Side-chain swaps in a nanobody against a bacterial transglutaminase-like protein

The target is a bacterial protein of the transglutaminase-like superfamily.

Target sequence: MKLESENIEAYLAADKIVNWKEPSIYNTARELTAGIPDEIGRARRLYEWVRDEIPHSHDIGTNVLTCIAGDVLKRRTGICFSKSHLLAALLRAIKIPAGFCYQIVPFPLADNQLILHGLNGIYLSSIQKWIRVDARGNTHGIDARFSLDREQLAFPINKAAGQILYDTIYAAPLKRVAERLLKYKTRTELWTDLPKPF

Starting nanobody: QVQLQESGGGLVQPGGSLRLSCAASGSISSFDSLGWYRQPPGKQREWVATILSNGKAHYADSVKGRFAISRDNAKNTVYLQMNDLKPEDTAVYYCNARGWYSESWGQGTQVTVSS

Backbone model:
Amino acid sequence: MKLESENIEAYLAADKIVNWKEPSIYNTARELTAGIPDEIGRARRLYEWVRDEIPHSHDIGTNVLTCIAGDVLKRRTGICFSKSHLLAALLRAIKIPAGFCYQIVPFPLADNQLILHGLNGIYLSSIQKWIRVDARGNTHGIDARFSLDREQLAFPINKAAGQILYDTIYAAPLKRVAERLLKYKTRTELWTDLPKPF
Amino acid sequence: QVQLQESGGGLVQPGGSLRLSCAASGSISSFDSLGWYRQPPGKQREWVATILSNGKAHYADSVKGRFAISRDNAKNTVYLQMNDLKPEDTAVYYCNARGWYSESWGQGTQVTVSS
């Protein structure tokens, strides 16, 4: 894994999308982790909460489209990218560095079309290790987990089919992702123009 | 193509209960999610509840605590238990099955909550 920035503070920053200073985000992060003494336990709790309690918009058939972490929390739904924005915001609110990772996965609507999938990198200072986690949401055939030793993401890759797990952990959501999520009003509109591989 | 048929609708007094069923013509185990939607008189269809393939259920805020979604894969059937019904719950209720790109919809069953 490569870091976009050598400065760990870049992975703690608040911005318009990863708006962890918003009171609702800040308070939710503290409430969810109350009574958990260790960094790893707190990170696991926030990961599992976003994975399990914020349903993917496609899975519940809603047209709600979210991008900004605070909106994901308020609307209680998002897609892979916006859920990764919320997870990063919750983690940063409790001073756990978090960034953004991307995959290229298949898109069954078109022959051999590949699309971008978003997930997170987390820095665990107690063990001095970056891990990747995928809070997309578990369904039949998807069993993403928080793991310190065996990475288990939502989508295994087939390199022979041109699928890629990008090596870089970004400090901010990719511009091409954020622009697409902010451009459209509904998930259905976005679904016809998803962010492309880079 | 899986076909879905709802049943169990009817007229009920406020505070009452109904159980909706949705029978599928084929296996429901391969879908990512199964759900219930409703269309109140003069309004657009709105989401009610979804059960994911891993068994996790999600609910719209307006029904949380009163409605329970469940599934029986052996019978290829999805259920919606509706308790403490209110006049605002009056709608045509539709069953839905969702895969990555595919949806199947039932034809709907009327629920009317009136004193």

All structures and outcomes here are computed rather than measured, so each verdict on binding is a prediction from a modeled interface.

The first step makes two swaps in the binder's CDR2, L52F and H58F. L52 lies against target D59 and T139, and binder H58 against target E53 and P55. The pair ranks better and is carried forward. Both phenylalanines keep those partners, and F52 also reaches target I60. Binder D32 and W100 take over from S53 at target H140, while binder N54 loses a hydrogen bond. Extra nonpolar burial probably helps, though neither swap can be credited alone.

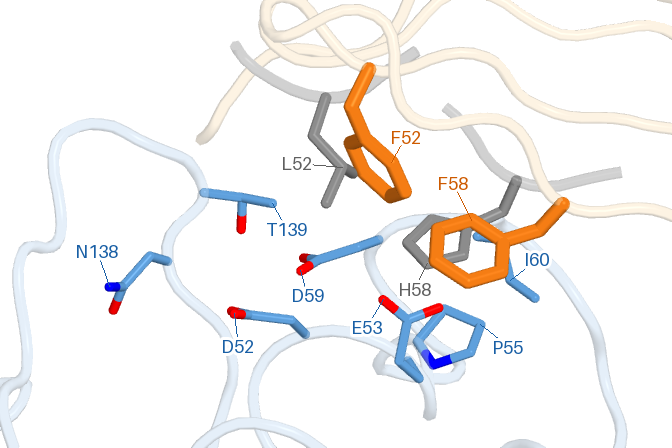
L52F and H58F near target E53, P55, D59, I60 and T139, with old side chains gray, new ones orange and target residues blue. Each close-up shows one of several predicted models, with close polar atoms joined by dashes; the discussion ignores those that don't recur across predictions.

Next come D32H in CDR1 and R98Q in CDR3. D32 hydrogen-bonds to target H140, while R98 bonds to the backbone of target H58 and touches G61. The result ranks far worse than the best design so far. The binder cannot be placed reliably, perhaps because both polar anchors are disturbed.

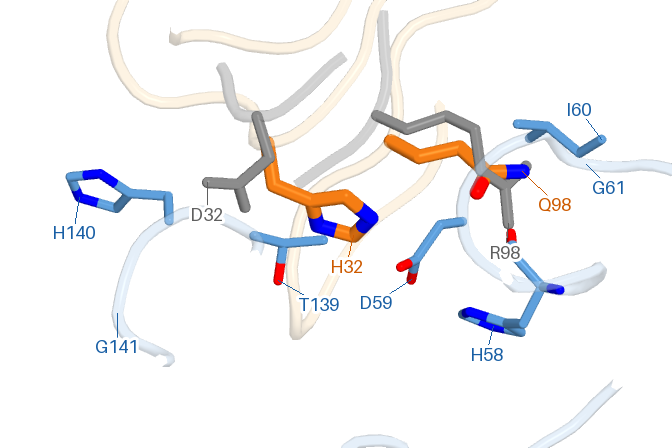
D32H and R98Q with target H58, G61 and H140.

T50L and Y101W enlarge a CDR2 threonine touching target I60 and a CDR3 tyrosine touching target P108. Together they are predicted to be very damaging. No dependable binding geometry emerges, so crowding at I60 is only a guess.

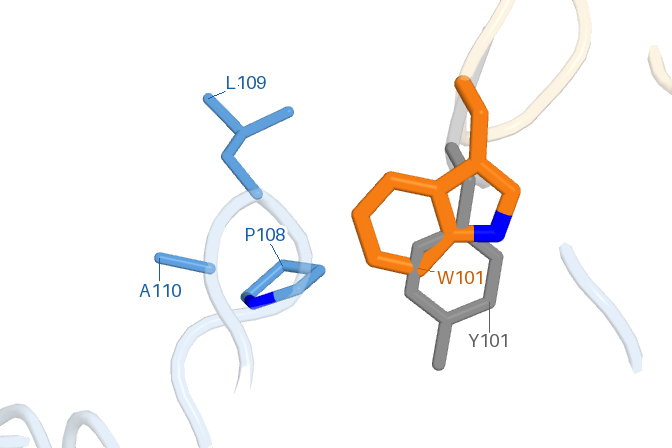
Y101W beside target P108, L109 and A110.

The following step pairs T50W, again at the contact with target I60, with G99L, at a CDR3 glycine that grazes target H140. The calculation strongly disfavors it, and the binder's placement is uncertain. Both variants with a bulkier residue 50 have fared badly, which suggests limited room there, although each carries a second swap.

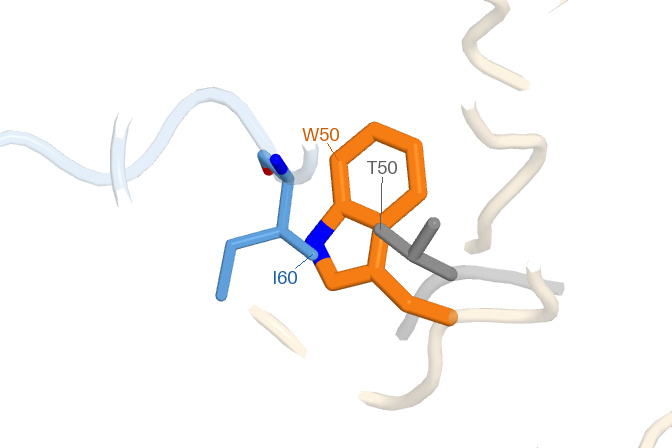
T50W beside target I60.

T50N and Y101P return to the binder residues touching target I60 and P108. This variant is far inferior by the score. N50 still meets I60, but P101 shifts to target L109, and target H140 loses its hydrogen bond from D32 and its contact with W100. Proline may reshape CDR3, and asparagine may be too polar beside an isoleucine.

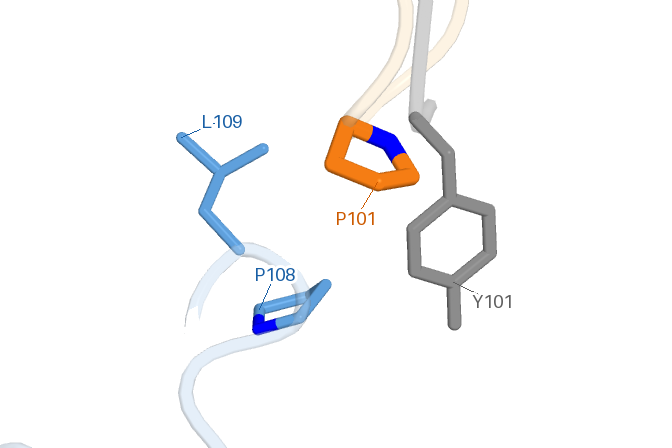
Y101P with target P108 and L109.

In CDR2, F52Y adds a hydroxyl to the ring lying against target D59, I60 and T139, and K56R replaces the lysine salt-bridged to target E53. The swaps are expected to reduce affinity sharply. R56 keeps the bridge and bonds to the backbone of target D52, while Y52 bonds to D59 but leaves I60. Binder D32 and W100 both let go of target H140. The added hydrogen bonds apparently do not repay the lost packing.

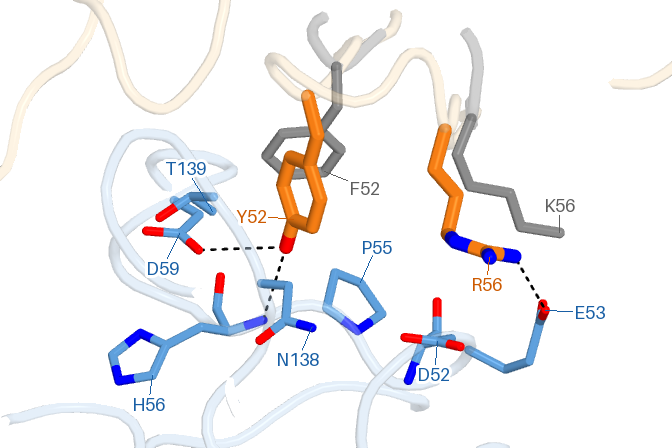
F52Y and K56R near target D52, E53, D59 and T139.

F52I replaces the same ring with a branched chain, and G99L accompanies it at the edge of target H140. The design ranks worse. I52 only brushes target N138, L99 only brushes target H58, and binder S53 replaces D32 and W100 at H140. Isoleucine seems to lack the reach to cover target D59 and I60.

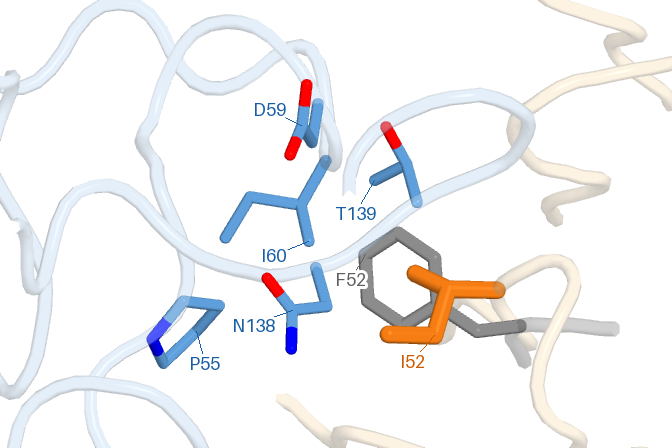
F52I among target D59, I60, N138 and T139.

F58V and W100H shrink two binder aromatics: F58 rests against target E53 and P55, and W100 against target P108, H140 and F155. The change is predicted to be highly damaging. There is no trustworthy complex to inspect, but smaller side chains would plausibly bury less of both patches.

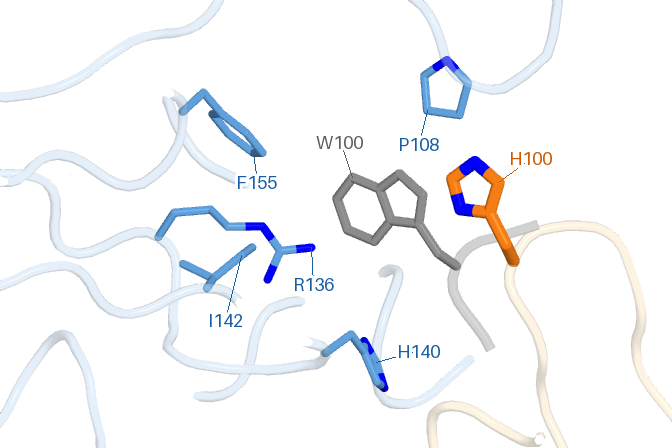
W100H with target P108, R136, H140, I142 and F155.

D32T alters the binder's hydrogen-bond partner for target H140, and F58Y the ring over target E53 and P55. By the score, the pair is inferior. T32 preserves the H140 contacts. Y58 keeps P55, trades E53 for I60 and bonds to the backbone of target D52, while the bond to the I60 backbone passes from binder Y37 to T50. The hydroxyl may pull the ring into a less useful position.

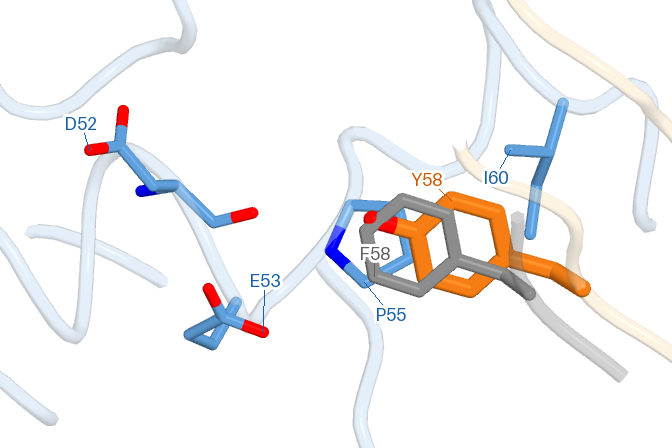
F58Y near target D52, E53, P55 and I60.

F58Y is then combined with R98D, which reverses the charge of the arginine bonded to the backbone of target H58. This ranks far worse and yields no reliable arrangement. Target R187 lies near R98, so an acid might look attractive, but aspartate is much shorter and cannot donate arginine's hydrogen bonds.

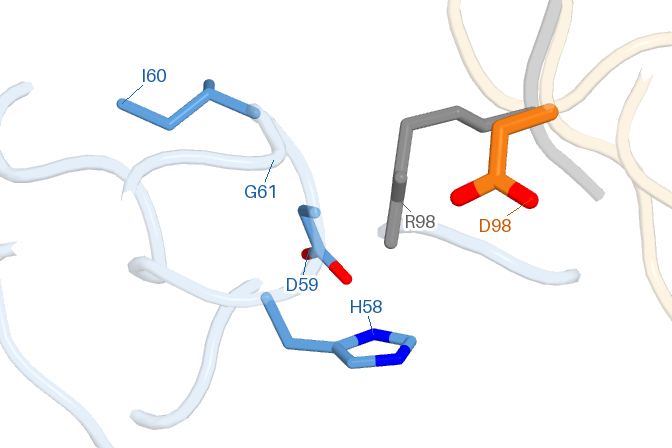
R98D laid onto the earlier design's pose, with target H58, D59, I60 and G61.

A57I changes a CDR2 residue with no lasting target contact, and G99K gives a long side chain to the glycine skimming target H140. The calculation strongly favors the pair, and it becomes the best design so far. K99 now lies against H140, binder Y101 gains target H58, and R98 gives up target G61. Lysine's methylene chain may cover the histidine ring while its charge stays solvated. I57 still makes no steady contact, so any contribution from it is unexplained.

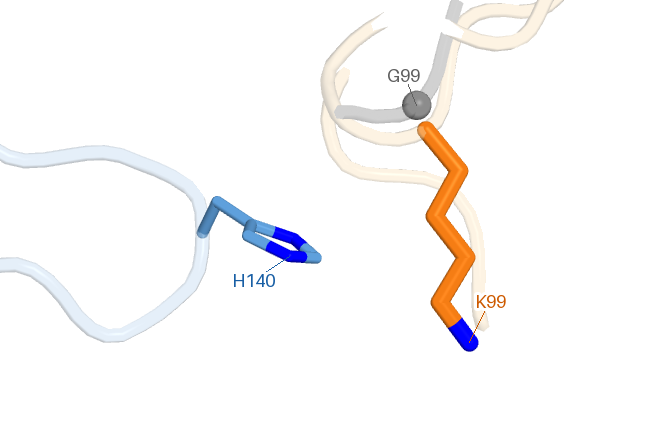
G99K beside target H140.

On this new background, S33F enlarges a CDR1 serine lightly touching target D59, and F58L removes the ring over target E53 and P55. A large loss of affinity is expected. The model finds no convincing placement; crowding near D59, loss of the flat ring, or both could be responsible.

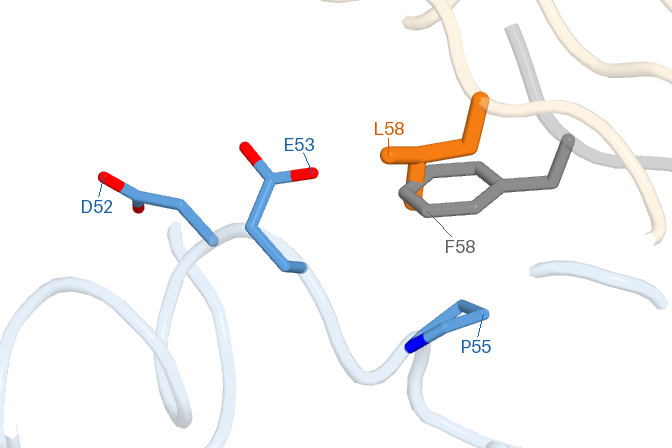
F58L with target D52, E53 and P55.

F58H restores the binder's original histidine over target E53 and P55, while K99N shortens the side chain against target H140. The step ranks worse. The histidine keeps both partners, but N99 only skims target H58 and H140. Binder Y101 loses target H58 and L109, and R98 loses its bond to the H58 side chain. This suggests that K99 helps seat CDR3, though the histidine may also carry a cost.

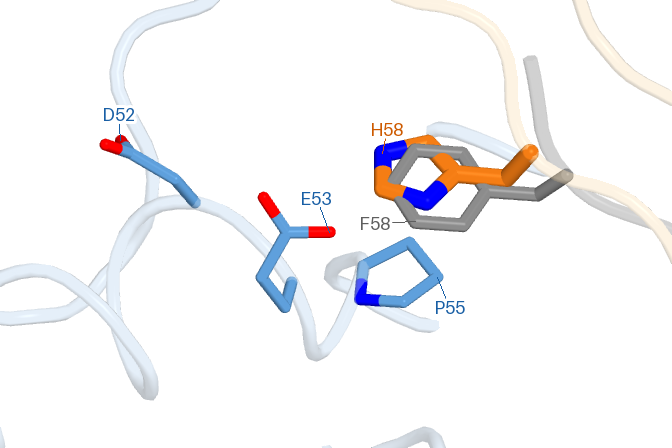
F58H with target D52, E53 and P55.

K56G removes the side chain paired with target E53, and Y101H shrinks the ring spanning target H58, P108 and L109. The outcome is far inferior by the score. H101 touches P108 and bonds to its backbone but covers neither of the others. The salt bridge is gone, and binder W100 slips off target R136 and F155. Losses in both loops probably add up.

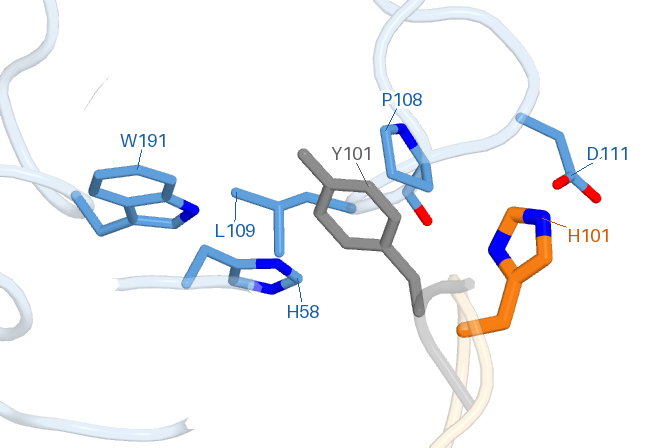
Y101H near target H58, P108, L109 and W191.

F58P and R98I replace the binder's ring at target E53 and P55 and the arginine bonded to both backbone and side chain of target H58. They are strongly disfavored by the calculation, which leaves the docking uncertain. Proline could distort the binder's strand, and an isoleucine side chain cannot hydrogen-bond.

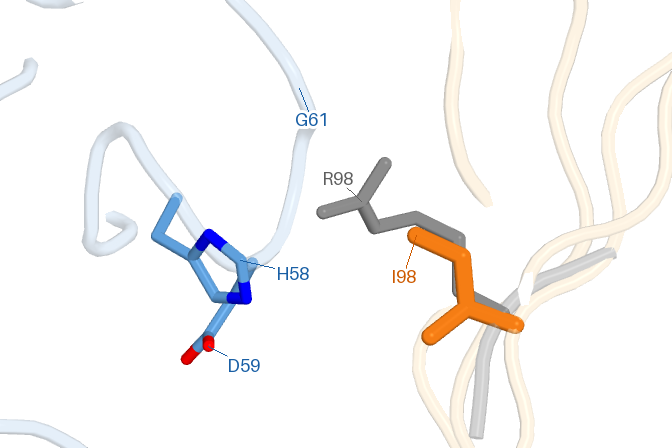
R98I laid onto the earlier design's pose, with target H58, D59 and G61.

K56S and Y101G revisit the salt bridge to target E53 and the tyrosine across target H58, P108 and L109. The variant ranks much worse. S56 has no stable partner, G101 scarcely reaches P108 and L109, and W100 loses target R136 and I142. The tyrosine may both cover the target loop and brace its tryptophan neighbor, although its effect cannot be separated from that of the lost bridge.

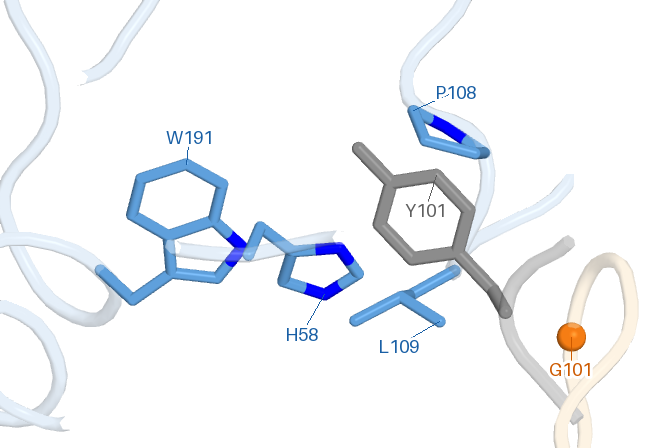
Y101G near target H58, P108, L109 and W191.

D32S and R98E change the binder's hydrogen-bond partners for target H140 and H58, respectively. They are predicted to be severely damaging, and no credible complex forms. Glutamate is longer than aspartate but likewise lacks a side-chain donor, which may matter more than its charge suiting target R187.

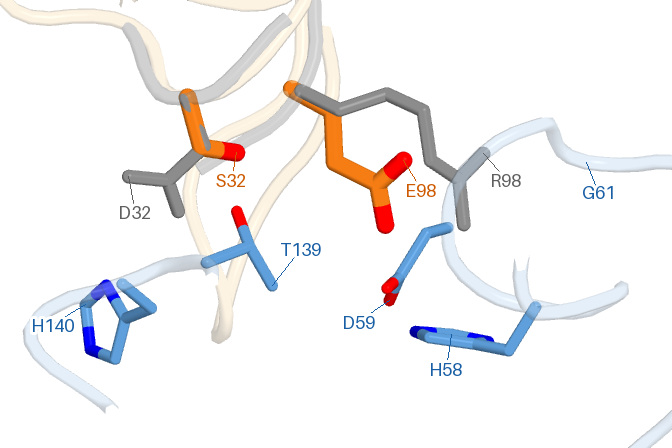
D32S and R98E laid onto the earlier design's pose, with target H58, D59, G61 and H140.

The best design overall carries L52F, A57I, H58F and G99K. It ranks far better than the start, and its interface is predicted with confidence.

Final sequence: QVQLQESGGGLVQPGGSLRLSCAASGSISSFDSLGWYRQPPGKQREWVATIFSNGKIFYADSVKGRFAISRDNAKNTVYLQMNDLKPEDTAVYYCNARKWYSESWGQGTQVTVSS

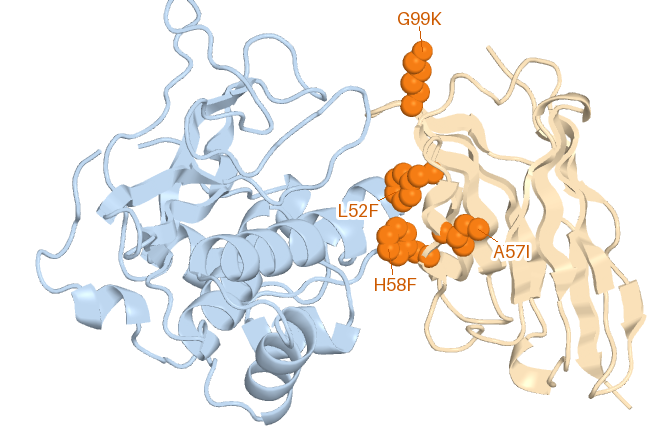
The whole final complex, with the target pale blue, the binder pale orange and side chains that differ from the start as orange spheres.

Because every step changes two residues, the preferences at single positions are inferences. In CDR2, the predictions favor plain aromatic rings, with F52 over target D59 and I60 and F58 over target E53 and P55, alongside K56 pairing with E53. A small T50 and framework W47 flank target I60, and framework Y37 bonds to its backbone. In CDR3, they favor a long hydrogen-bond donor, R98, at target H58, and a long K99 against target H140, which D32 also holds from CDR1. Large aromatics complete the surface, with W100 across target P108, R136, H140, I142 and F155, and Y101 across target H58, P108 and L109.

The predictions argue against bulk at binder position 50, hydroxylated or aliphatic replacements at 52 and 58, short residues at 56, smaller side chains at 100 and 101, and giving up R98. They also disfavor gaining a hydrogen bond at the expense of existing packing.